Substitutions in a minibinder against IraM

The target was the Escherichia coli anti-adapter protein IraM: MKWIVIDTIIQPSCGISFSAIWGNMKMIIWYQSTIFLPPGSIFTPVKSGIILKDKEYPITIYNIAPFNKDLWSLLKSSQGCPP

The starting design was a 94-residue minibinder: SFKFKGIDPYNMSIEEAKELVEELIEFAKKYGKNLSFSEKLALQSLLFRTLYGIMLKSGKLDKKLIKKVAKILEEYLGFSGAAMEIFMEAMASQ

In silico complex, binder last:
């Protein structure tokens, strides 16, 4: 199954990224990664992170939630590290 | 202050992590409805990371435990557990 990045925000102060993604449903993931996941990226979730362009990249996932416009807006405006 | 600050669920045994999940469930039942939104997110994050840590160490998805946690998120914290279940199933299917 292919998963698609819709949008990504990086919080530089703590190196946490937020991505709106689509798979079986639209959701938000909070994570730390050495790579940037631009909109339109196609990936496969795996236990240790993701597969992108046939390469495995480890990521540290902090949280996962269903997509919500108000939550997304809050994360975009936040300057702190996520819970 | 939040009781569970400083916990690292990725550095504990499967048995310790399962015990932590049960402790967090009981905490959510007792205090969850009175937590702030930020505290609810922190508790959800810790529950998720503890389940994820169990999956990484065991190599298996504990669907029963994940559904139990999803019900707690919904009933006491007001968060749908569907995204967590779907994403963790996707990770485990590889």
């Amino acid at each position: 199954m292919k998963w698609i990045v819709i949008d990504t925000i990086i919080q530089p102060s703590c190196g946490i990224s937020f991505s709106a993604i689509w798979g079986n449903m639209k959701m938000i993931i909070w994570y730390q990664s050495t790579i940037f996941l631009p909109p339109g990226s196609i990936f496969t979730p795996v236990k240790s992170g993701i597969i992108l362009k046939d390469k495995e990249y480890p990521i540290t996932i902090y949280n996962i939630a269903p997509f919500n416009k108000d939550l997304w807006s809050l994360l975009k405006s936040s300057q702190g590290c996520p819970p | 202050s939040f009781k569970f600050k400083g916990i690292d669920p990725y550095n504990m045994s499967i048995e310790e992590a399962k015990e932590l999940v049960e402790e967090l469930i009981e905490f959510a039942k007792k205090y969850g409805k009175n937590l702030s939104f930020s505290e609810k997110l922190a508790l959800q994050s810790l529950l998720f990371r503890t389940l994820y840590g169990i999956m990484l160490k065991s190599g298996k998805l504990d669907k029963k435990l994940i559904k139990k946690v999803a019900k707690i998120l919904e009933e006491y914290l007001g968060f749908s557990g569907a995204a967590m279940e779907i994403f963790m199933e996707a990770m485990a299917s590889q």

Every structure and every change in binding described here was computed, not measured.

The binder met IraM mainly through two helices. Helix 2 ran along the target strand from Ile61 to Ile64, presenting binder residues Gln44, Ser45, Phe48 and Arg49. Helix 4 set the binder's Phe87 against a hydrophobic patch formed by IraM Trp3, Ile21, Met27, Pro45, Ile61 and Ile64. Both helices also reached IraM Lys47. All substitutions were in the binder, and each trial began from the best design so far, called the parent.

1. Phe87→Arg was predicted to be a large loss for binding. Phenylalanine had covered the target's hydrophobic patch, whereas arginine made no lasting contact and the binder adopted a different pose. A charged group was probably too costly to bury on so nonpolar a surface.

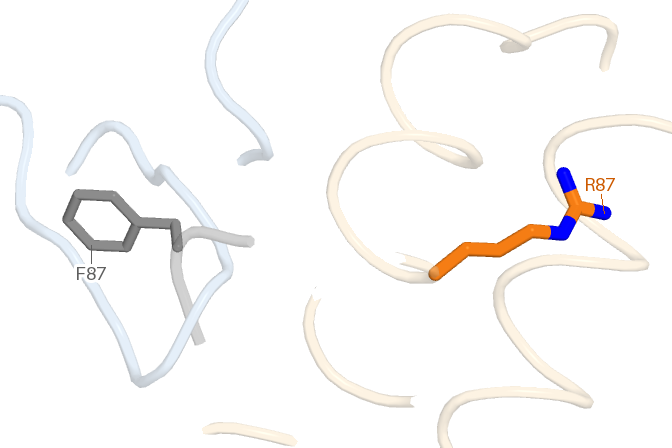
Phe87→Arg, with the old binder laid onto the new pose, the old side chain gray and the new orange; target residues, blue in other close-ups, are too distant to be drawn. Throughout, dashed lines are the polar contacts of just the one model drawn; the text follows the consensus of the predictions, so the two can differ.

2. Arg49→Val/Ala83→Lys gave what was computed to be a much worse binder. Arg49 had rested against IraM Tyr62, and Ala83, in helix 4, against IraM Met27, Ala65 and Pro66. The variant could not be placed reliably on the target. A long, charged lysine may not fit where alanine sat, although the valine could also have contributed.

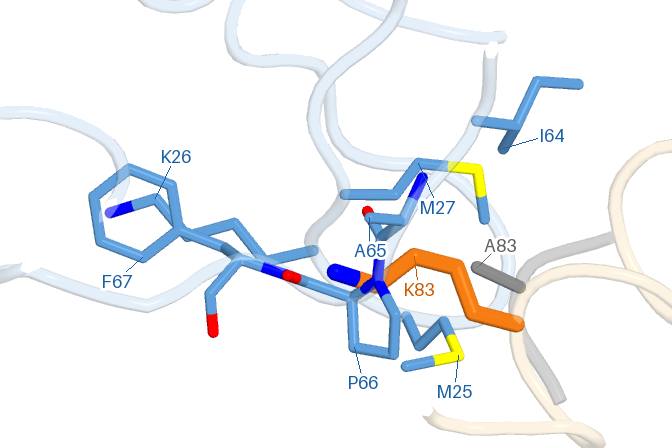
Ala83→Lys, laid onto the parent's pose, near IraM Met25, Met27, Ala65 and Pro66.

3. With Ala92→Leu, predicted engagement with the target faded sharply. Both side chains only grazed IraM Lys47 from helix 4. Elsewhere, binder Phe87 lost contact with IraM Ile21, and binder Leu41 gained contact with IraM Trp30. These small shifts do not explain so large a drop.

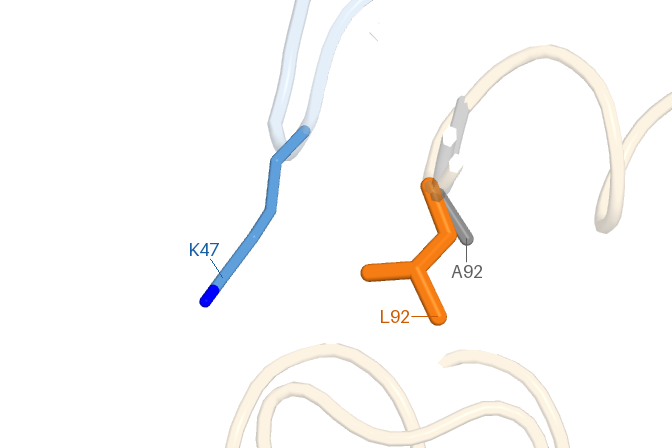
Ala92→Leu beside IraM Lys47.

4. Tyr52→Arg/Ala82→Gly was expected to bind more loosely than the parent. Tyr52, in helix 2, had hydrogen-bonded to the backbone of IraM Lys47 and leaned on IraM Ile61. Arginine kept that bond and added others to the target backbone at Ser48 and Ile59, but gave up the packing. Binder position 82 hardly met IraM Met25 either way, though glycine can destabilize a helix. The extra hydrogen bonds evidently did not cover the pair's costs.

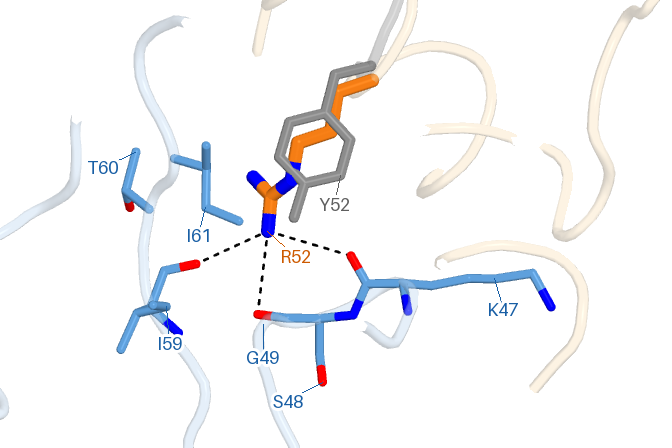
Tyr52→Arg among IraM Lys47, Ser48, Ile59 and Ile61.

5. The Met91→Tyr variant looked, in the prediction, like a far worse binder than the parent. From helix 4, methionine had lain along IraM Pro45, Val46 and Lys47, with a backbone-to-backbone hydrogen bond to the last. No dependable bound arrangement emerged with tyrosine, whose rigid ring perhaps could not follow a surface that suited a flexible chain.

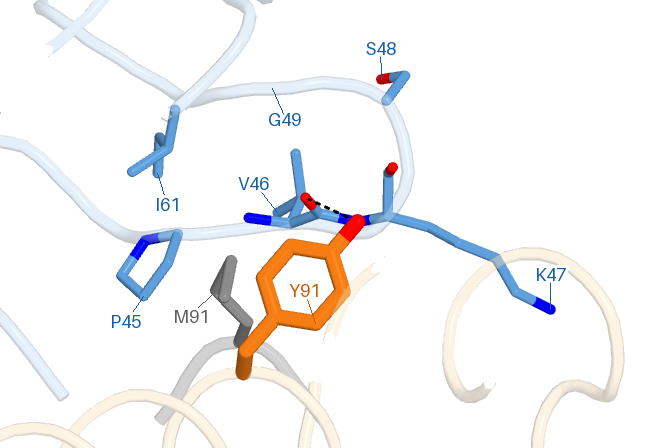
Met91→Tyr beside IraM Pro45, Val46 and Lys47.

6. Arg49→Gln/Ala83→Val was a computed loss for binding. Gln49 stayed against IraM Tyr62 and added a hydrogen bond to its backbone. Val83 kept alanine's partners and also reached IraM Met25 and Ile64. However, binder Ile86 came away from IraM Met27, and binder Met91 stopped packing against IraM Lys47. The branched valine may have nudged helix 4, but its effect was not isolated.

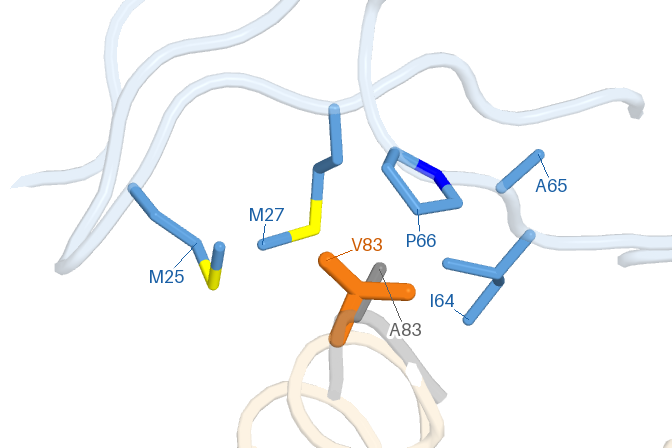
Ala83→Val among IraM Met25, Met27, Ile64, Ala65 and Pro66.

7. Gln44→Met/Ala82→Asp made a much worse binder, according to the prediction. Methionine preserved glutamine's contact with IraM Asn63 but lost its hydrogen bond to the backbone of IraM Ile64. Asp82, like alanine, only brushed IraM Met25. Either the missing polar group or the new charge on helix 4 could have been responsible.

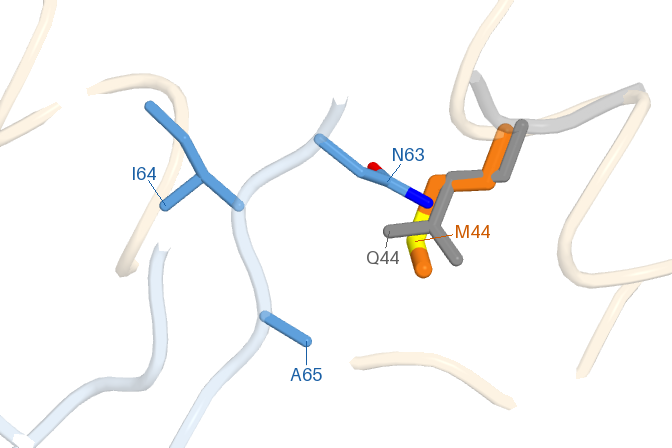
Gln44→Met beside IraM Asn63, Ile64 and Ala65.

8. With Met55→His/Met91→Gln, modelled engagement fell steeply. Met55 in helix 2 and Met91 in helix 4 had both pressed against IraM Lys47, and the variant found no convincing position on the target. Lysine has a long hydrocarbon stem beneath its charge, which plausibly suits methionines better than these more polar replacements.

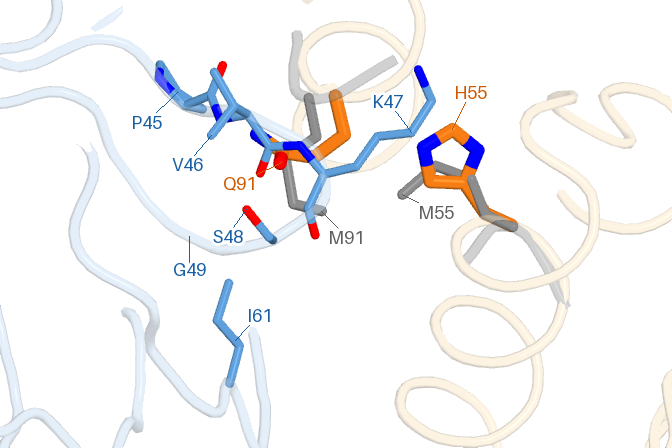
Met55→His/Met91→Gln, laid onto the parent's pose, near IraM Pro45, Val46 and Lys47.

9. Arg49→Gln/Ala90→Glu was predicted to bind less tightly than the parent. Gln49 again bonded to the backbone of IraM Tyr62. In helix 4, Glu90 kept alanine's contacts with IraM Trp3 and Pro45 and added packing and a backbone hydrogen bond at IraM Met1. Binder Ile86 and Met91 lost the same packing as in trial 6. A carboxylate may be unwelcome beside nonpolar rings, but the shared Arg49→Gln could equally underlie both results.

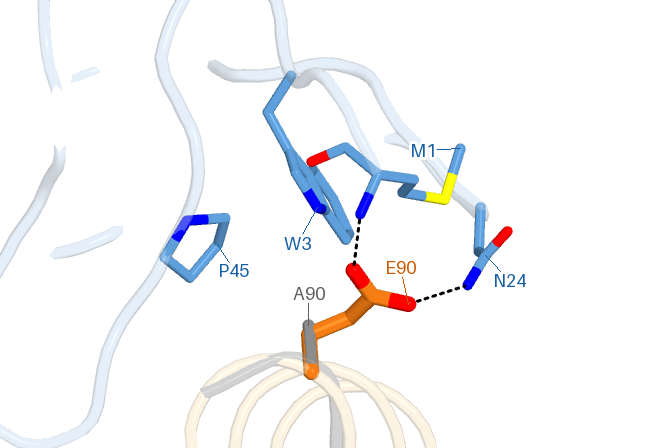
Ala90→Glu among IraM Met1, Trp3, Asn24 and Pro45.

10. The Ser45→Gln variant looked like a worse binder than the parent when modelled. Serine had hydrogen-bonded to the backbone of IraM Tyr62, while glutamine merely lay against IraM Tyr62 and Asn63. The backbone bond between binder Met91 and IraM Lys47 also disappeared. A short hydroxyl probably matched the gap between helix and strand better than a long amide.

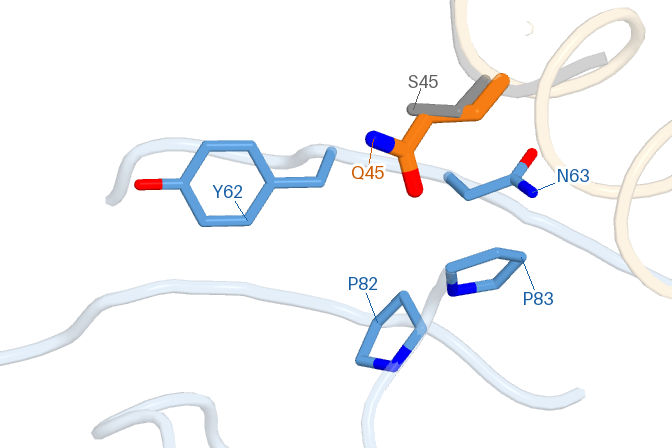
Ser45→Gln near IraM Tyr62, Asn63, Pro82 and Pro83.

11. Tyr10→Val/Met55→Tyr was a large predicted loss for binding. Tyr10 had reached from a loop to hydrogen-bond with the backbone of IraM Ile61, and valine made no persistent contact. Tyr55 still met IraM Lys47, but binder Met91 lost both its packing and its backbone bond there. The shortened loop residue, crowding by the new ring, or both may have been to blame.

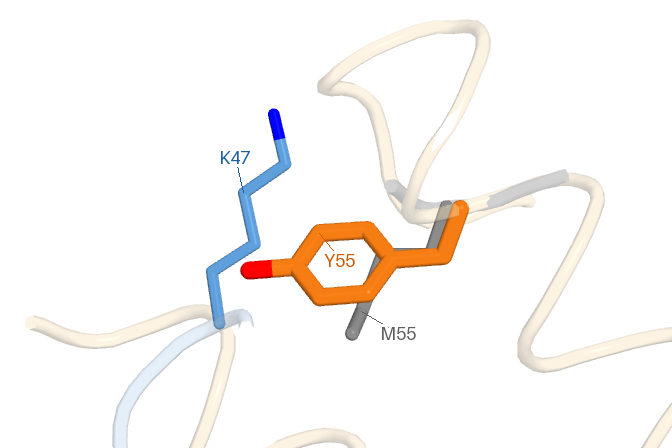
Met55→Tyr beside IraM Lys47.

12. Tyr52→Glu gave a far worse binder in the calculation. Tyrosine had combined a hydrogen bond to the backbone of IraM Lys47 with packing against IraM Ile61, and with glutamate the binder's placement became uncertain. Glutamate has no ring and normally cannot donate a side-chain hydrogen bond, so it probably served neither role well.

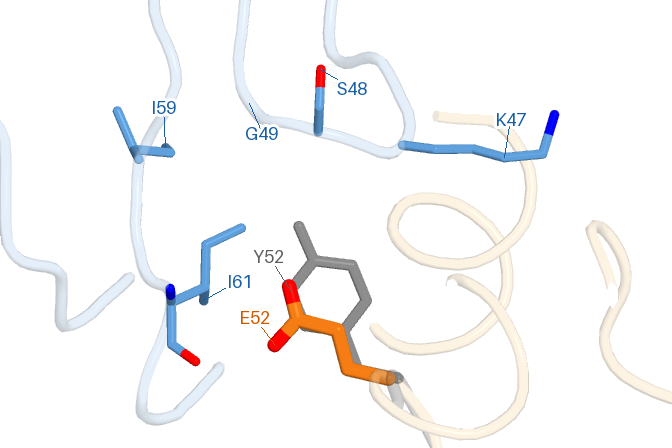
Tyr52→Glu, laid onto the parent's pose, near IraM Lys47, Ser48, Ile59 and Ile61.

13. With Gln44→Ser/Phe87→Tyr, predicted engagement with the target strengthened, and the variant became the parent. Ser44 hydrogen-bonded to IraM Asn63 in place of glutamine's bond to the backbone of IraM Ile64. Tyr87 retained all of phenylalanine's partners in the hydrophobic patch. Binder Ala42 and Ser80 gained contacts with IraM Pro83 and Pro66, respectively, while binder Tyr10 and Met91 lost their hydrogen bonds and binder Tyr52 left IraM Ile61. Both substitutions preserved the local chemistry, polar at one position and aromatic at the other, but neither can be credited alone.

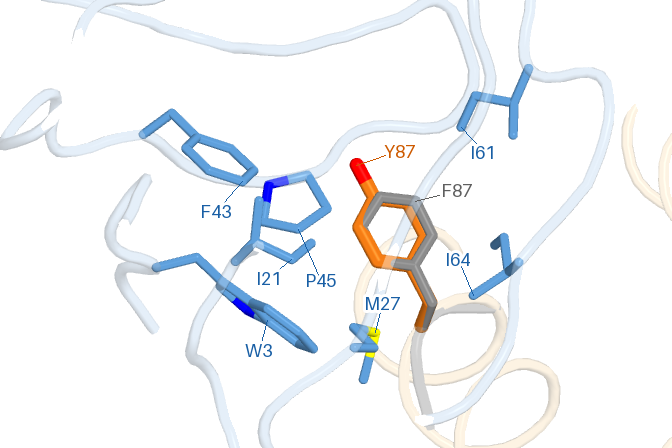
Phe87→Tyr among IraM Trp3, Ile21, Met27, Phe43, Pro45, Ile61 and Ile64.

14. Tyr10→Lys/Tyr52→Ser was expected to bind far more loosely than the new parent. Tyr10 now only skimmed IraM Ile61, and lysine found no stable partner. Tyr52 had both bonded to and packed against IraM Lys47, which serine scarcely reached. Binder Phe37 also lost its contacts with IraM Leu71 and Leu74. Serine was probably too short to stand in for tyrosine, though the lysine may have added to the cost.

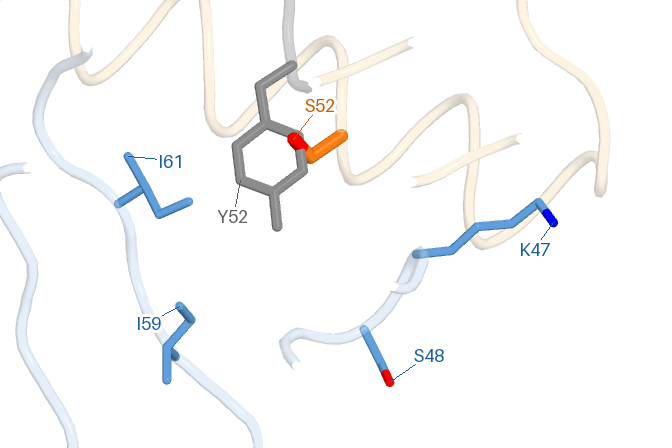
Tyr52→Ser near IraM Lys47, Ser48, Ile59 and Ile61.

15. The Phe48→Leu/Gln94→Val variant looked, as modelled, like a much worse binder than the parent. Phe48 had spanned the target strand from Ile61 to Ile64, and the binder's terminal Gln94 had touched IraM Thr44 and Val46. No trustworthy pose was found for the variant. Leucine may have been unable to replace the broad face of the ring, but it was not tested alone.

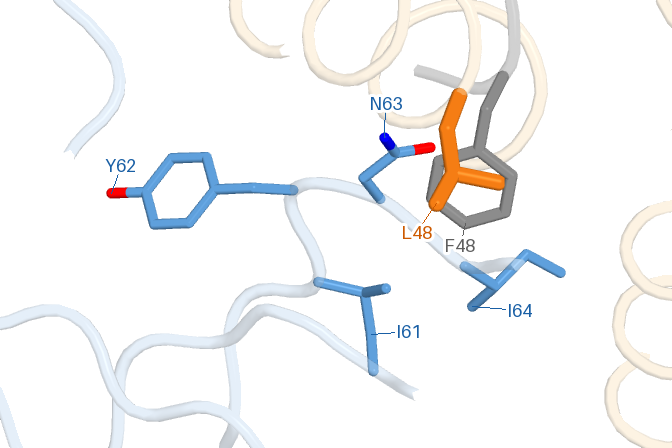
Phe48→Leu beside IraM Ile61, Tyr62, Asn63 and Ile64.

16. Phe37→Leu was a predicted gain for binding and was carried forward with Ser44 and Tyr87. From helix 2, phenylalanine had rested on Leu71 and Leu74 in a helical part of IraM. Leucine made only glancing contact with IraM Leu74, and binder Ser80 left IraM Pro66. The contacts do not explain the gain, although a smaller side chain might sit more comfortably at this edge.

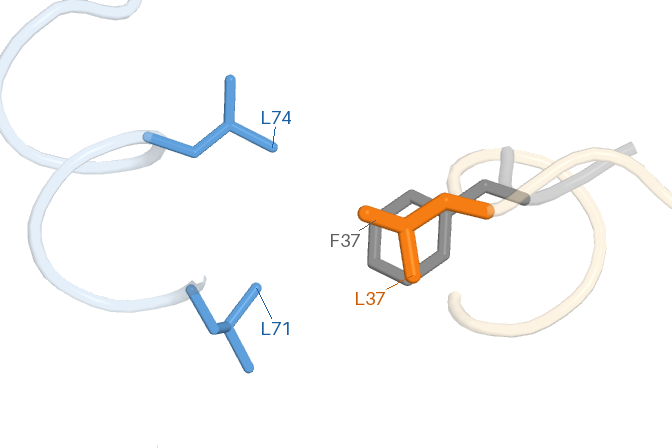
Phe37→Leu beside IraM Leu71 and Leu74.

17. Tyr10→Phe/Leu41→Glu was computed to be a much worse binder than this parent. Tyr10 had recovered its hydrogen bond to the backbone of IraM Ile61, and phenylalanine, lacking the hydroxyl, held no regular contact. In helix 2, Leu41 had nestled against IraM Trp30 and Pro83, whereas glutamate only grazed IraM Asn63 and Pro83. Each substitution removed an interaction, so both may have mattered.

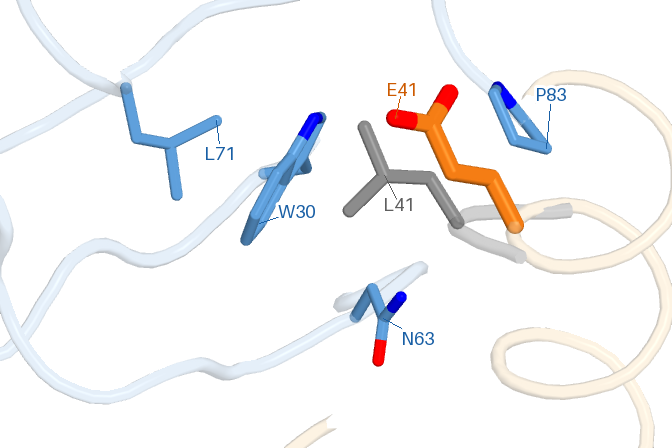
Leu41→Glu near IraM Trp30, Asn63, Leu71 and Pro83.

18. With Arg49→Tyr, predicted engagement weakened. Tyrosine lay against IraM Tyr62, as arginine had. However, binder Ser45, one helical turn away, traded its hydrogen bond to the backbone of IraM Tyr62 for one to IraM Asn63. The same backbone bond was lost in trial 10, which suggests that it is worth preserving.

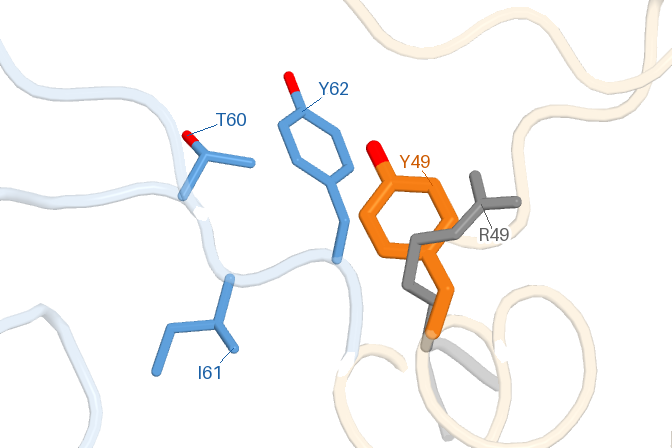
Arg49→Tyr beside IraM Thr60, Ile61 and Tyr62.

19. Leu41→Ser was predicted to bind far more loosely than the parent. Serine gave up leucine's packing against IraM Trp30 and Pro83 and hardly reached IraM Asn63, to which binder Ser44 also lost its hydrogen bond. Together with trial 17, this single substitution suggests that position 41 needs hydrophobic bulk.

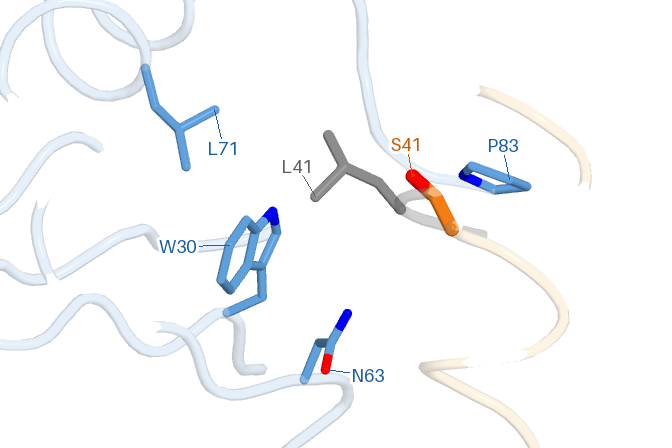
Leu41→Ser near IraM Trp30, Asn63, Leu71 and Pro83.

The best design overall carried Phe37→Leu/Gln44→Ser/Phe87→Tyr. It was predicted to bind better than the starting design, and its interface was modelled with confidence.

Its sequence was: SFKFKGIDPYNMSIEEAKELVEELIEFAKKYGKNLSLSEKLALSSLLFRTLYGIMLKSGKLDKKLIKKVAKILEEYLGFSGAAMEIYMEAMASQ

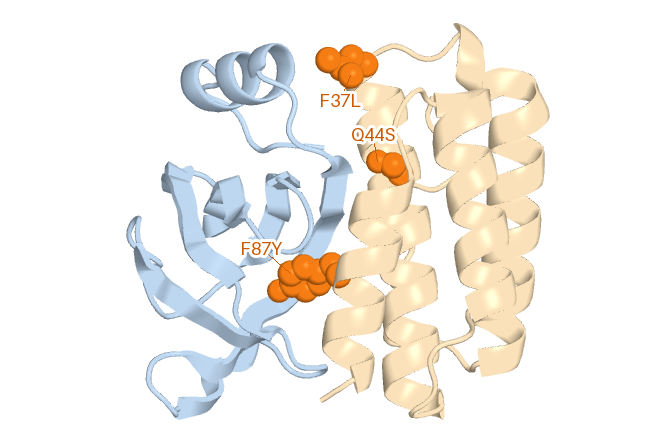
The final complex, with IraM pale blue, the binder pale orange and the side chains that differ from the start as orange spheres.

Against IraM, the predictions favored an aromatic ring at binder position 87, covering the hydrophobic patch around the target's Trp3, Met27 and Pro45. Around it on helix 4, they favored keeping small alanines at 83, 90 and 92 and a flexible methionine at 91. On helix 2, they favored leucine over phenylalanine at 37, a hydrophobic leucine at 41, and short hydrogen-bonding serines at 44 and 45. They also favored retaining the binder's Phe48 and Arg49 along the target strand, its Tyr52 and Met55 beside IraM Lys47, and its loop residue Tyr10. The evidence for binder positions 10, 44, 48, 55, 83 and 90, and for tyrosine over phenylalanine at 87, came only from paired substitutions and is less certain.

The predictions argued against placing charged or small polar side chains on the target's nonpolar surfaces, enlarging residues that already fitted, and disturbing the bond from binder Ser45 to the target backbone. Added contacts alone were a poor guide, since several variants gained hydrogen bonds and were still expected to bind more weakly.